Biochemist: What is the target?

Structural biologist: A carrier domain-containing protein from an unclassified Herbaspirillum, possibly just one domain of it. The site combines a largely hydrophobic helical face with neighbouring loops.

Biochemist: The target sequence is: MAAAQSEIAQLILDSLREFFDEKKLPVPATLGLDSTFLQGDLPMDSLDLAVFLLILEEKTGRDPFRDGFRSFNTVADLVAIYAEQ

The starting binder, a nanobody, is: QVQLVETGGGLVQAGGSLRLSCVASGGIDGIALYGWFRQAPGKERDFVAGIRSYTSTAYYQDSVKGRFTISRDNAKNTVYLQMNSLKPEDTAVYYCKAFLFQFGGGIGFQSVWGRGTLVTVSS

A model of the two together, with the target as the first chain:
Amino acid sequence: MAAAQSEIAQLILDSLREFFDEKKLPVPATLGLDSTFLQGDLPMDSLDLAVFLLILEEKTGRDPFRDGFRSFNTVADLVAIYAEQ
Amino acid sequence: QVQLVETGGGLVQAGGSLRLSCVASGGIDGIALYGWFRQAPGKERDFVAGIRSYTSTAYYQDSVKGRFTISRDNAKNTVYLQMNSLKPEDTAVYYCKAFLFQFGGGIGFQSVWGRGTLVTVSS
């Protein structure tokens, strides 16, 4: 339970670092679970976020967003969504 | 409510080509990305290709690079998948997918899937 959520958190954070490196963007020094998407904490726009979510779907084999809108602001929120079964 | 309709599937000989179309309708302004996925009988649904709505930046699964091309016609709200050098292993139902955002007190995100179109590649 805690280990699975921790593994998902690590996967998402590592995937964000990889995403920024591939785009030649600086990885924020404060990158963590409380980082906000689209509110200025991360150097990504909504299109970047969509591409990132595609990468997560490819890595996880899951689409938690197919059955309706799901809201998130932070990396932690996204972790919680992917930690659900 | 966004709707996606795929067309262009069919039976084709190995080495042949097909072009799939995905027409988007409804509240499409929120679509950031389109994707093509496929599901072979008895297998899980796999990513094939994706394209950003505005920049036409394309992404491909390794097994289709060089053979498949994703493109978009903004005026027709249509996404295409040009499939060349088809192999029997490409046989699958192909699904179009849209990635949508809704903004308010946070980021609302949803995926919308089409019904799929069958591609059969005979050896």

Structural biologist: Numbering runs sequentially along each chain, with no antibody scheme. The structures and all effects on binding are a model's informed guesses, not measurements.

Biochemist: Rate G105N/I107P in the binder's CDR3: helps, hurts, or neutral?

Structural biologist: It is predicted to help, and becomes the running best. Binder P107 gives up isoleucine's contact with target F37 but keeps target L38, L49 and the backbone hydrogen bond to F72. Binder N105 skims target S71 as well as N73. Proline may steady the loop, though neither swap is isolated.

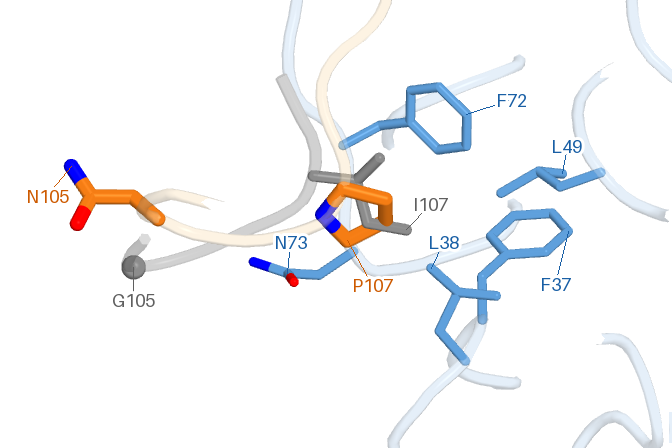
I107P/G105N near target L38, F72 and N73, with old side chains gray, new ones orange and target residues blue. Each close-up shows one of several predicted models, with close polar atoms joined by dashes; a bond that most other predictions lack is treated as absent in the text.

Biochemist: With G108N/Q110A added in CDR3, would the binder hold on more firmly?

Structural biologist: No, about as firmly in the prediction, so the running best stands. Binder N108 rests on target S71, which glycine only grazed. A110 meets target G68 and F69 just as glutamine did, suggesting the long side chain is dispensable.

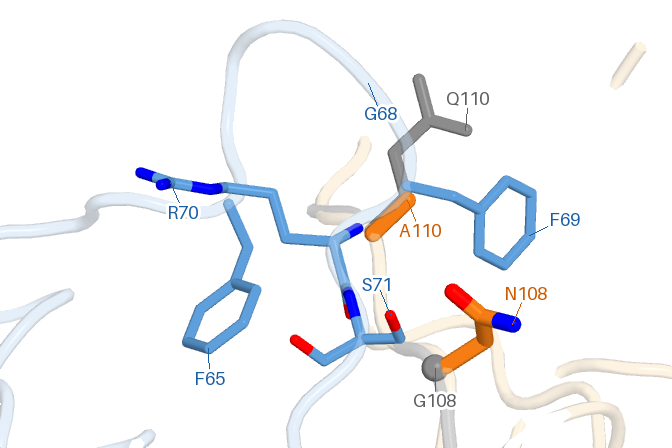
Q110A/G108N beside target G68, F69 and S71.

Biochemist: What about A32Y/Q110Y? Worth it?

Structural biologist: Probably not; binding is predicted to fall steeply. Binder A32, in CDR1, lay lightly against target L47 and A50, and Q110 against G68 and F69. With both tyrosines the model cannot place the binder reliably, so crowding is only a guess.

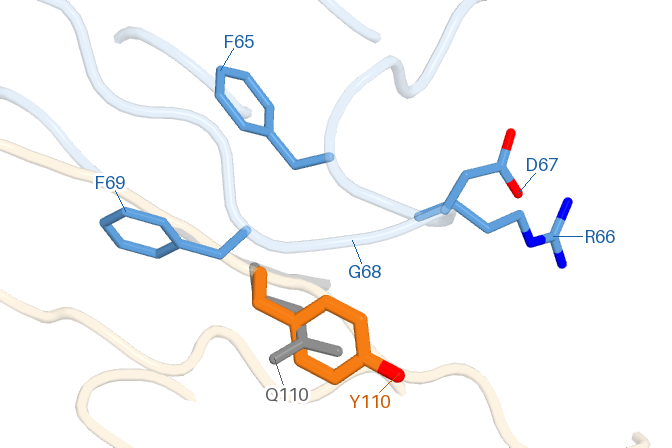
Q110Y near target G68 and F69.

Biochemist: Is A32D/Q110E likely to harm binding?

Structural biologist: Yes, it is predicted to. Binder D32 leans on target L47 more than alanine did, and E110 retains target G68 and F69. The contacts don't explain the loss, though two added negative charges may suit this acidic target poorly.

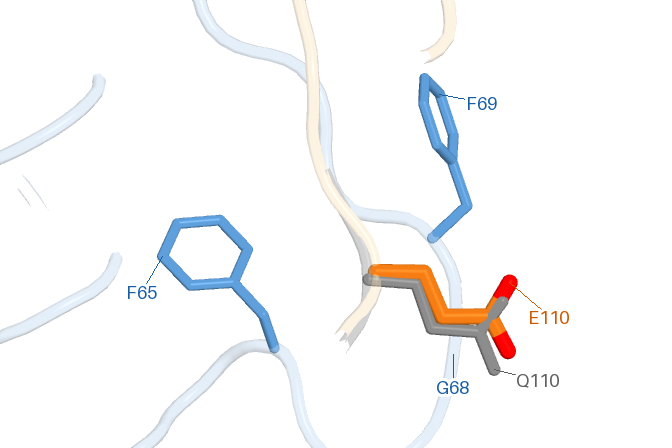
Q110E alongside target F65, G68 and F69.

Biochemist: Any binding benefit from R52V/P107L/Q110W?

Structural biologist: None; it is a large predicted liability. In CDR2, binder V52 loses arginine's salt bridge to target D48 and only brushes L47 and V51. Binder L107 keeps target L38 but loses L49 and F72, backbone bond included, while W110 keeps glutamine's partners. A displaced CDR3 could be responsible, but the swaps can't be separated.

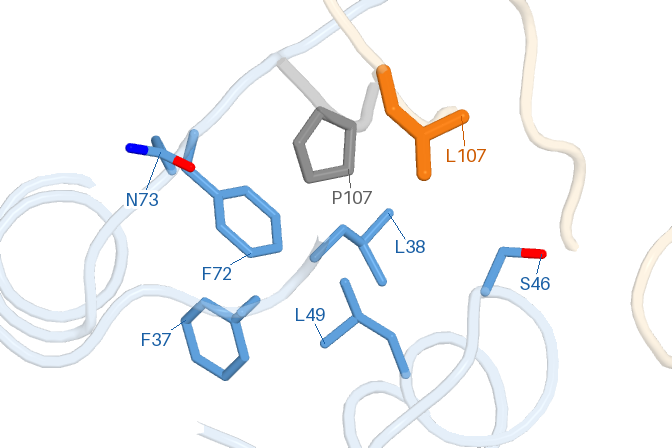
P107L near target L38, L49 and F72.

Biochemist: Does the F109W/S111L variant hold the target more tightly?

Structural biologist: Seemingly not; its predicted grip is far looser, with no trustworthy placement. In CDR3, binder F109 nestled among target L49, A50, L53, F65 and F72, and S111 hydrogen-bonded to target D63. Tryptophan may overfill that hollow, and leucine has no hydroxyl for the bond.

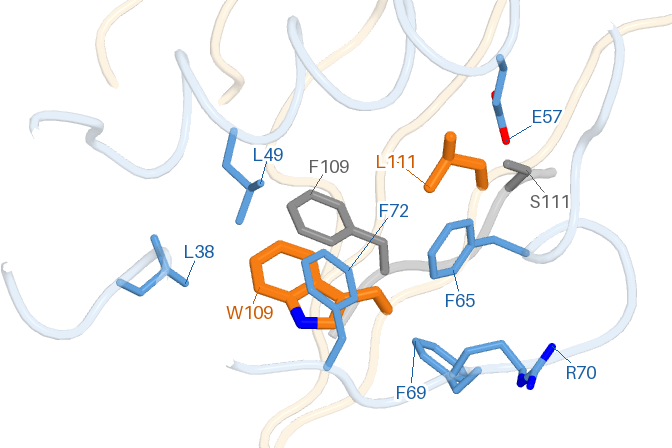
F109W/S111L among target L49, F65 and F72.

Biochemist: How would you rate G108N/Q110G?

Structural biologist: It hurts predicted binding. Binder N108 lies on target F69, but G110 scarcely reaches target G68 and F69. Only position 110 differs from the neutral G108N/Q110A design, so alanine's methyl group, or its stiffer backbone, appears to matter.

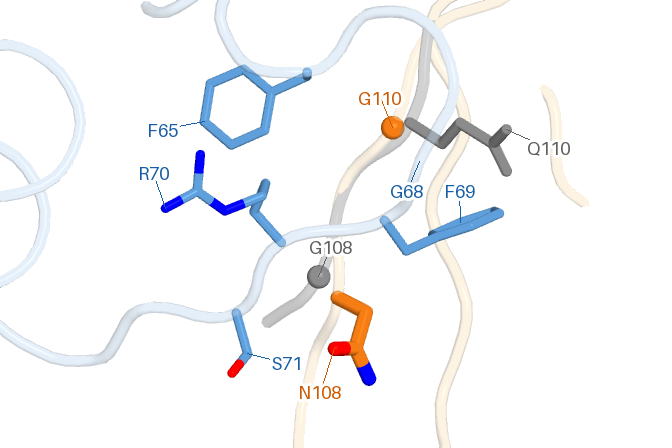
Q110G/G108N by target G68, F69 and S71.

Biochemist: Would A32Y/K97L/N105R give a firmer hold?

Structural biologist: No, a far weaker one is predicted, and the binder's position becomes uncertain. Binder K97, at the base of CDR3, formed salt bridges with target E57 and D63, which leucine cannot do. That is a plausible cost, but Y32 and R105 also replace small, lightly touching residues and could contribute.

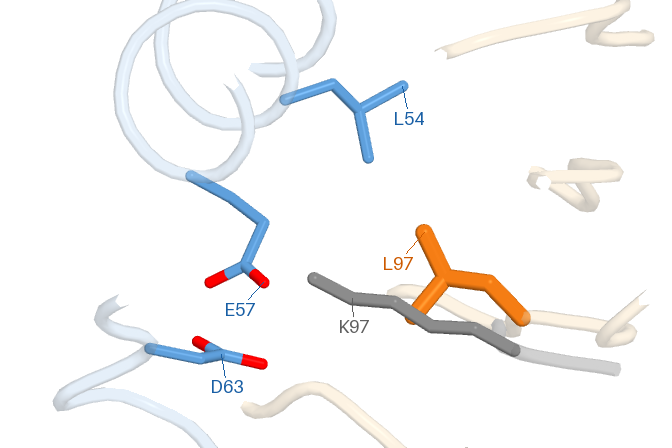
K97L facing target L54, E57 and D63.

Biochemist: Is A32K/G106T/Q110A worth having?

Structural biologist: Probably not; predicted binding drops. Binder K32 merely skims target S46, L47 and A50, and A110 keeps only target F69. In CDR3, T106 loses glycine's light touch on target F72 and N73, and F103 leaves target L38 and Q39. Since Q110A was tolerated earlier, I suspect the other swaps.

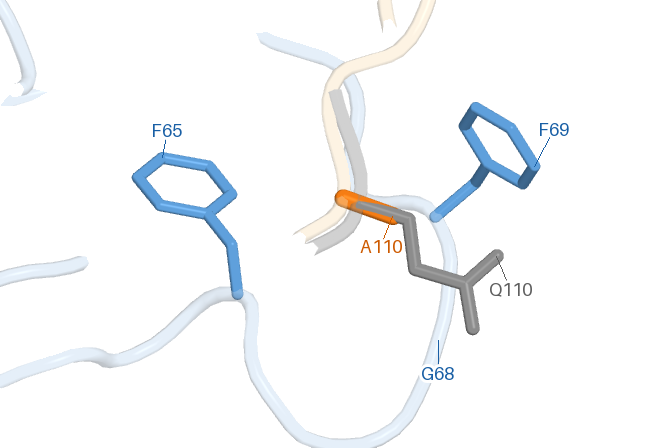
Q110A next to target G68 and F69.

Biochemist: Is Y59L/G106Y likely to be harmful?

Structural biologist: Yes, the model expects weaker binding. In CDR2, binder L59 covers target V51 as tyrosine did, and Y106 gains a firmer contact with target N73. But binder F99 parts from target F65, and F103 from target L38. Perhaps the loop prefers a flexible glycine at 106.

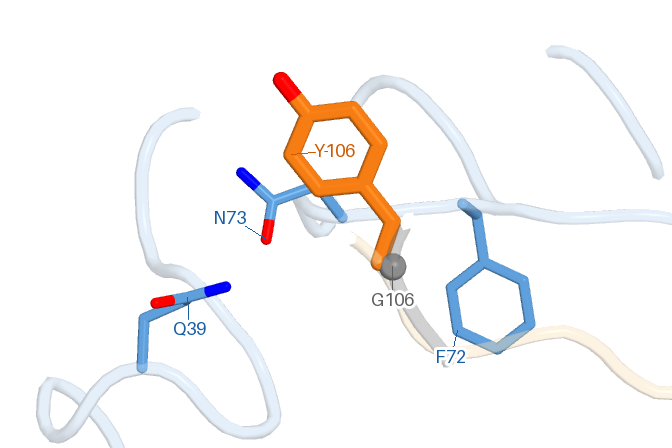
G106Y near target Q39, F72 and N73.

Biochemist: Does binding gain anything from A32P/F109A?

Structural biologist: No, a large loss is predicted. Binder A109 keeps the backbone bond to target R70, but of phenylalanine's hydrophobic partners only F65 remains. Binder F101 picks up target L49, A50 and L53, apparently without compensating. P32 meets target L47, while binder R52 loses its salt bridge, so either swap may be costly.

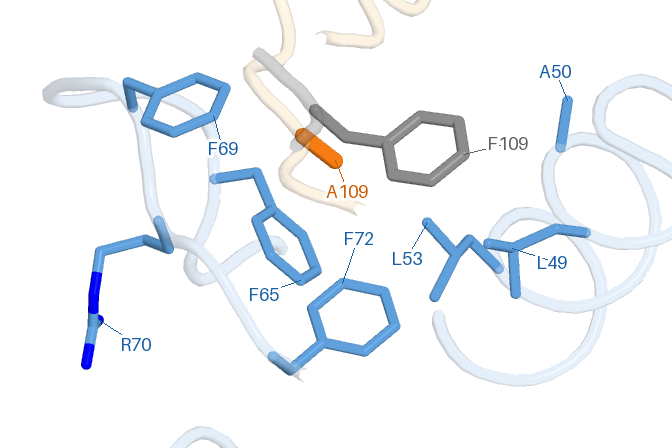
F109A amid target L49, L53, F65 and F72.

Biochemist: Does the K97F/F103L/F109V variant grip more tightly?

Structural biologist: Seemingly not; the modelled grip loosens greatly. Binder F97 trades both salt bridges for contact with target L54. L103 no longer holds target L38 or Q39, and V109 falls short of target L49 and A50. Each swap removes something, so the blame stays unassigned.

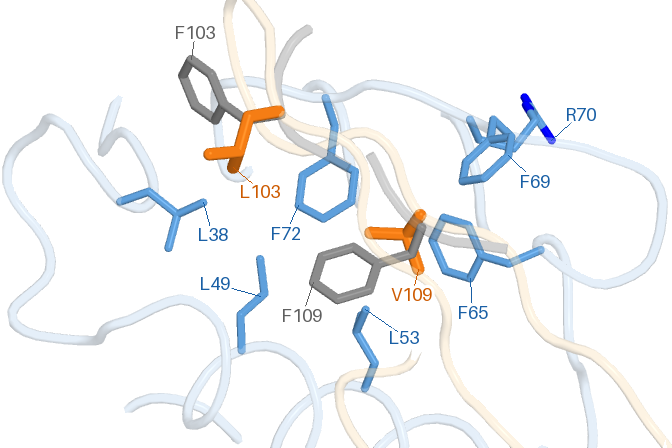
F109V/F103L near target L38, L49, L53 and F65.

Biochemist: G106V/G108L: helps, hurts, or neutral?

Structural biologist: It hurts badly in the prediction. Binder L108 lies against target F69 and S71, more closely than glycine, but V106 only grazes S71, and binder F103 lets go of target L38 and Q39. Two branched side chains may distort the turn; every design replacing G106 has fared worse.

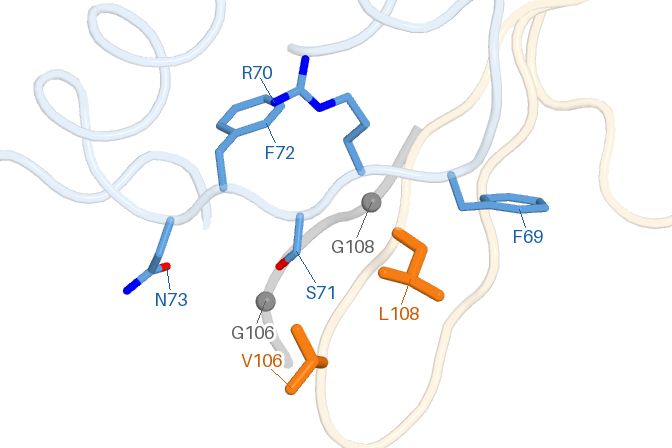
G108L/G106V along target F69, S71 and N73.

Biochemist: With R52L/G108N/Q110A, would the binder hold more firmly?

Structural biologist: Yes, the model says more firmly, and this becomes the running best. Binder L52 surrenders the salt bridge to target D48, but escapes the like charge of target K23 and covers V51 as well as L47. Binder N108 hydrogen-bonds to the backbone of target R70 and S71, and A110 keeps target G68 and F69.

Those two swaps alone were neutral, so R52L makes the difference in this setting. Leucine probably suits the greasy patch, which the shorter valine hardly reached.

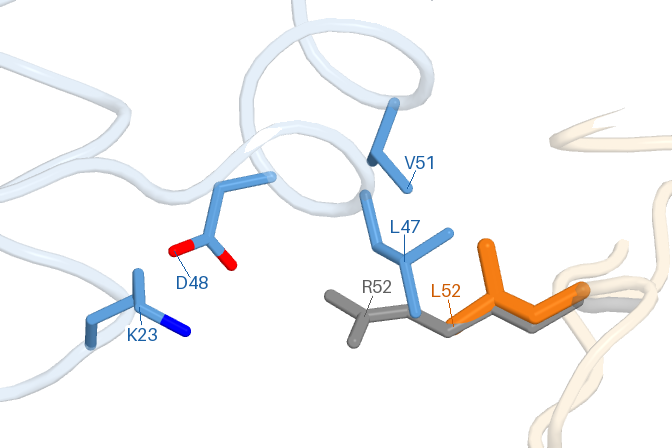
R52L near target K23, L47, D48 and V51.

Biochemist: And adding A32R/T57G? Worth it?

Structural biologist: Probably, yes. A gain is predicted, and both swaps join the running best. Where alanine barely reached, binder R32 lies along target S46 and L47 and hydrogen-bonds to S46, a bond lysine did not make. Position 57, in CDR2, has no lasting target contact before or after. Arginine is the more visible explanation, but an indirect effect of glycine remains possible.

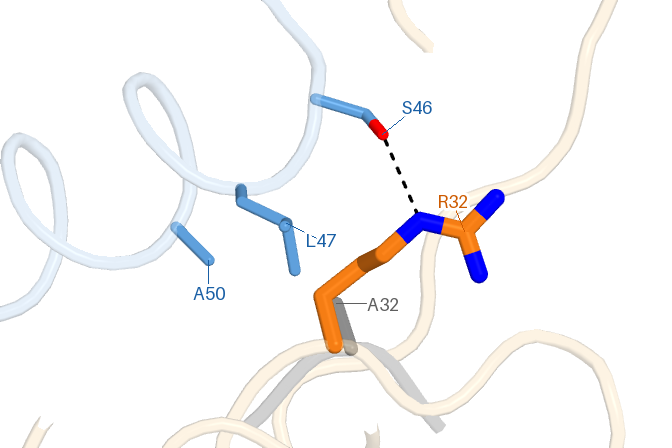
A32R beside target S46, L47 and A50.

Biochemist: Is G104E/N108D likely to harm binding?

Structural biologist: No, it is predicted to be beneficial, and becomes the running best. Binder D108 stays on target F69 and hydrogen-bonds to S71, which asparagine was by then only resting against. A carboxylate is a good acceptor, which may explain the gain. Position 104 in CDR3 makes no stable target contact either way, so its share is unclear.

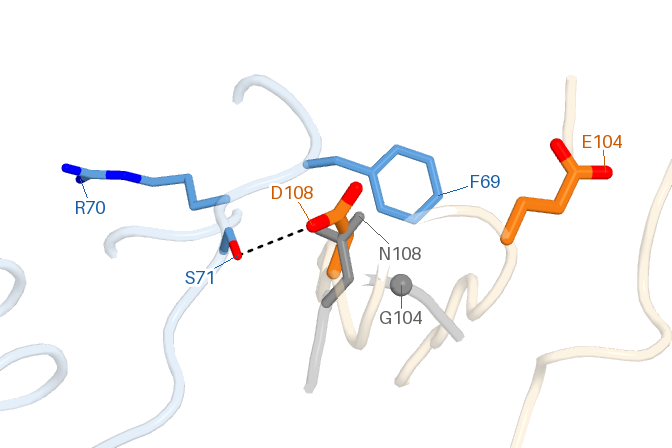
N108D/G104E near target F69, R70 and S71.

Biochemist: Which design is best overall?

Structural biologist: That last one, carrying A32R/R52L/T57G/G104E/G105N/I107P/G108D/Q110A. It is predicted to bind far better than the start, with a confidently modelled interface.

Its sequence is: QVQLVETGGGLVQAGGSLRLSCVASGGIDGIRLYGWFRQAPGKERDFVAGILSYTSGAYYQDSVKGRFTISRDNAKNTVYLQMNSLKPEDTAVYYCKAFLFQFENGPDFASVWGRGTLVTVSS

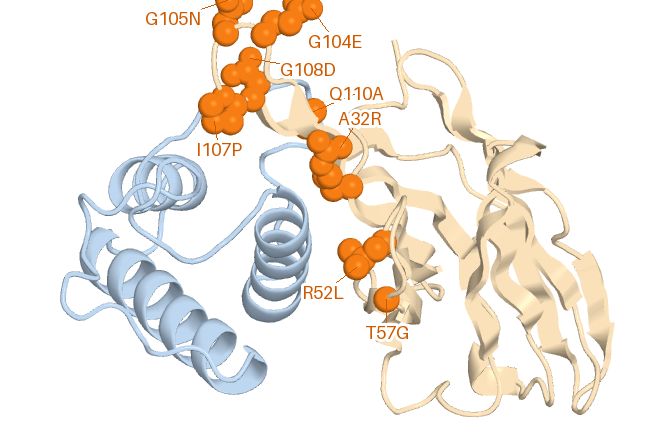
The final complex, with the target pale blue, the binder pale orange and side chains that differ from the start as orange spheres.

Biochemist: So what does this target want from a binder?

Structural biologist: The predictions favor hydrophobic cover for its helical face. Binder L33, F37, F47, F99 and F101 spread over target L49, A50, V51, L53 and L54, with leucine at binder 52 against target L47. They favor phenylalanine at binder 109, against target L53 and F65, and a CDR3 backbone that pairs with target F65 and R70.

Around that core they favor matched polar groups: binder K97 for target E57 and D63, S111 and W113 for target D63, R32 for target S46, and D108 for target S71. In CDR3, glycine at 106, proline at 107 and alanine at 110 do well.

They disfavor glycine at binder 110. With less certainty, because the swaps came in groups, they also disfavor resizing F109, making K97 hydrophobic, replacing G106, and putting aromatics at 32 or 110. Adding hydrophobic bulk or contacts is not in itself enough to improve predicted binding.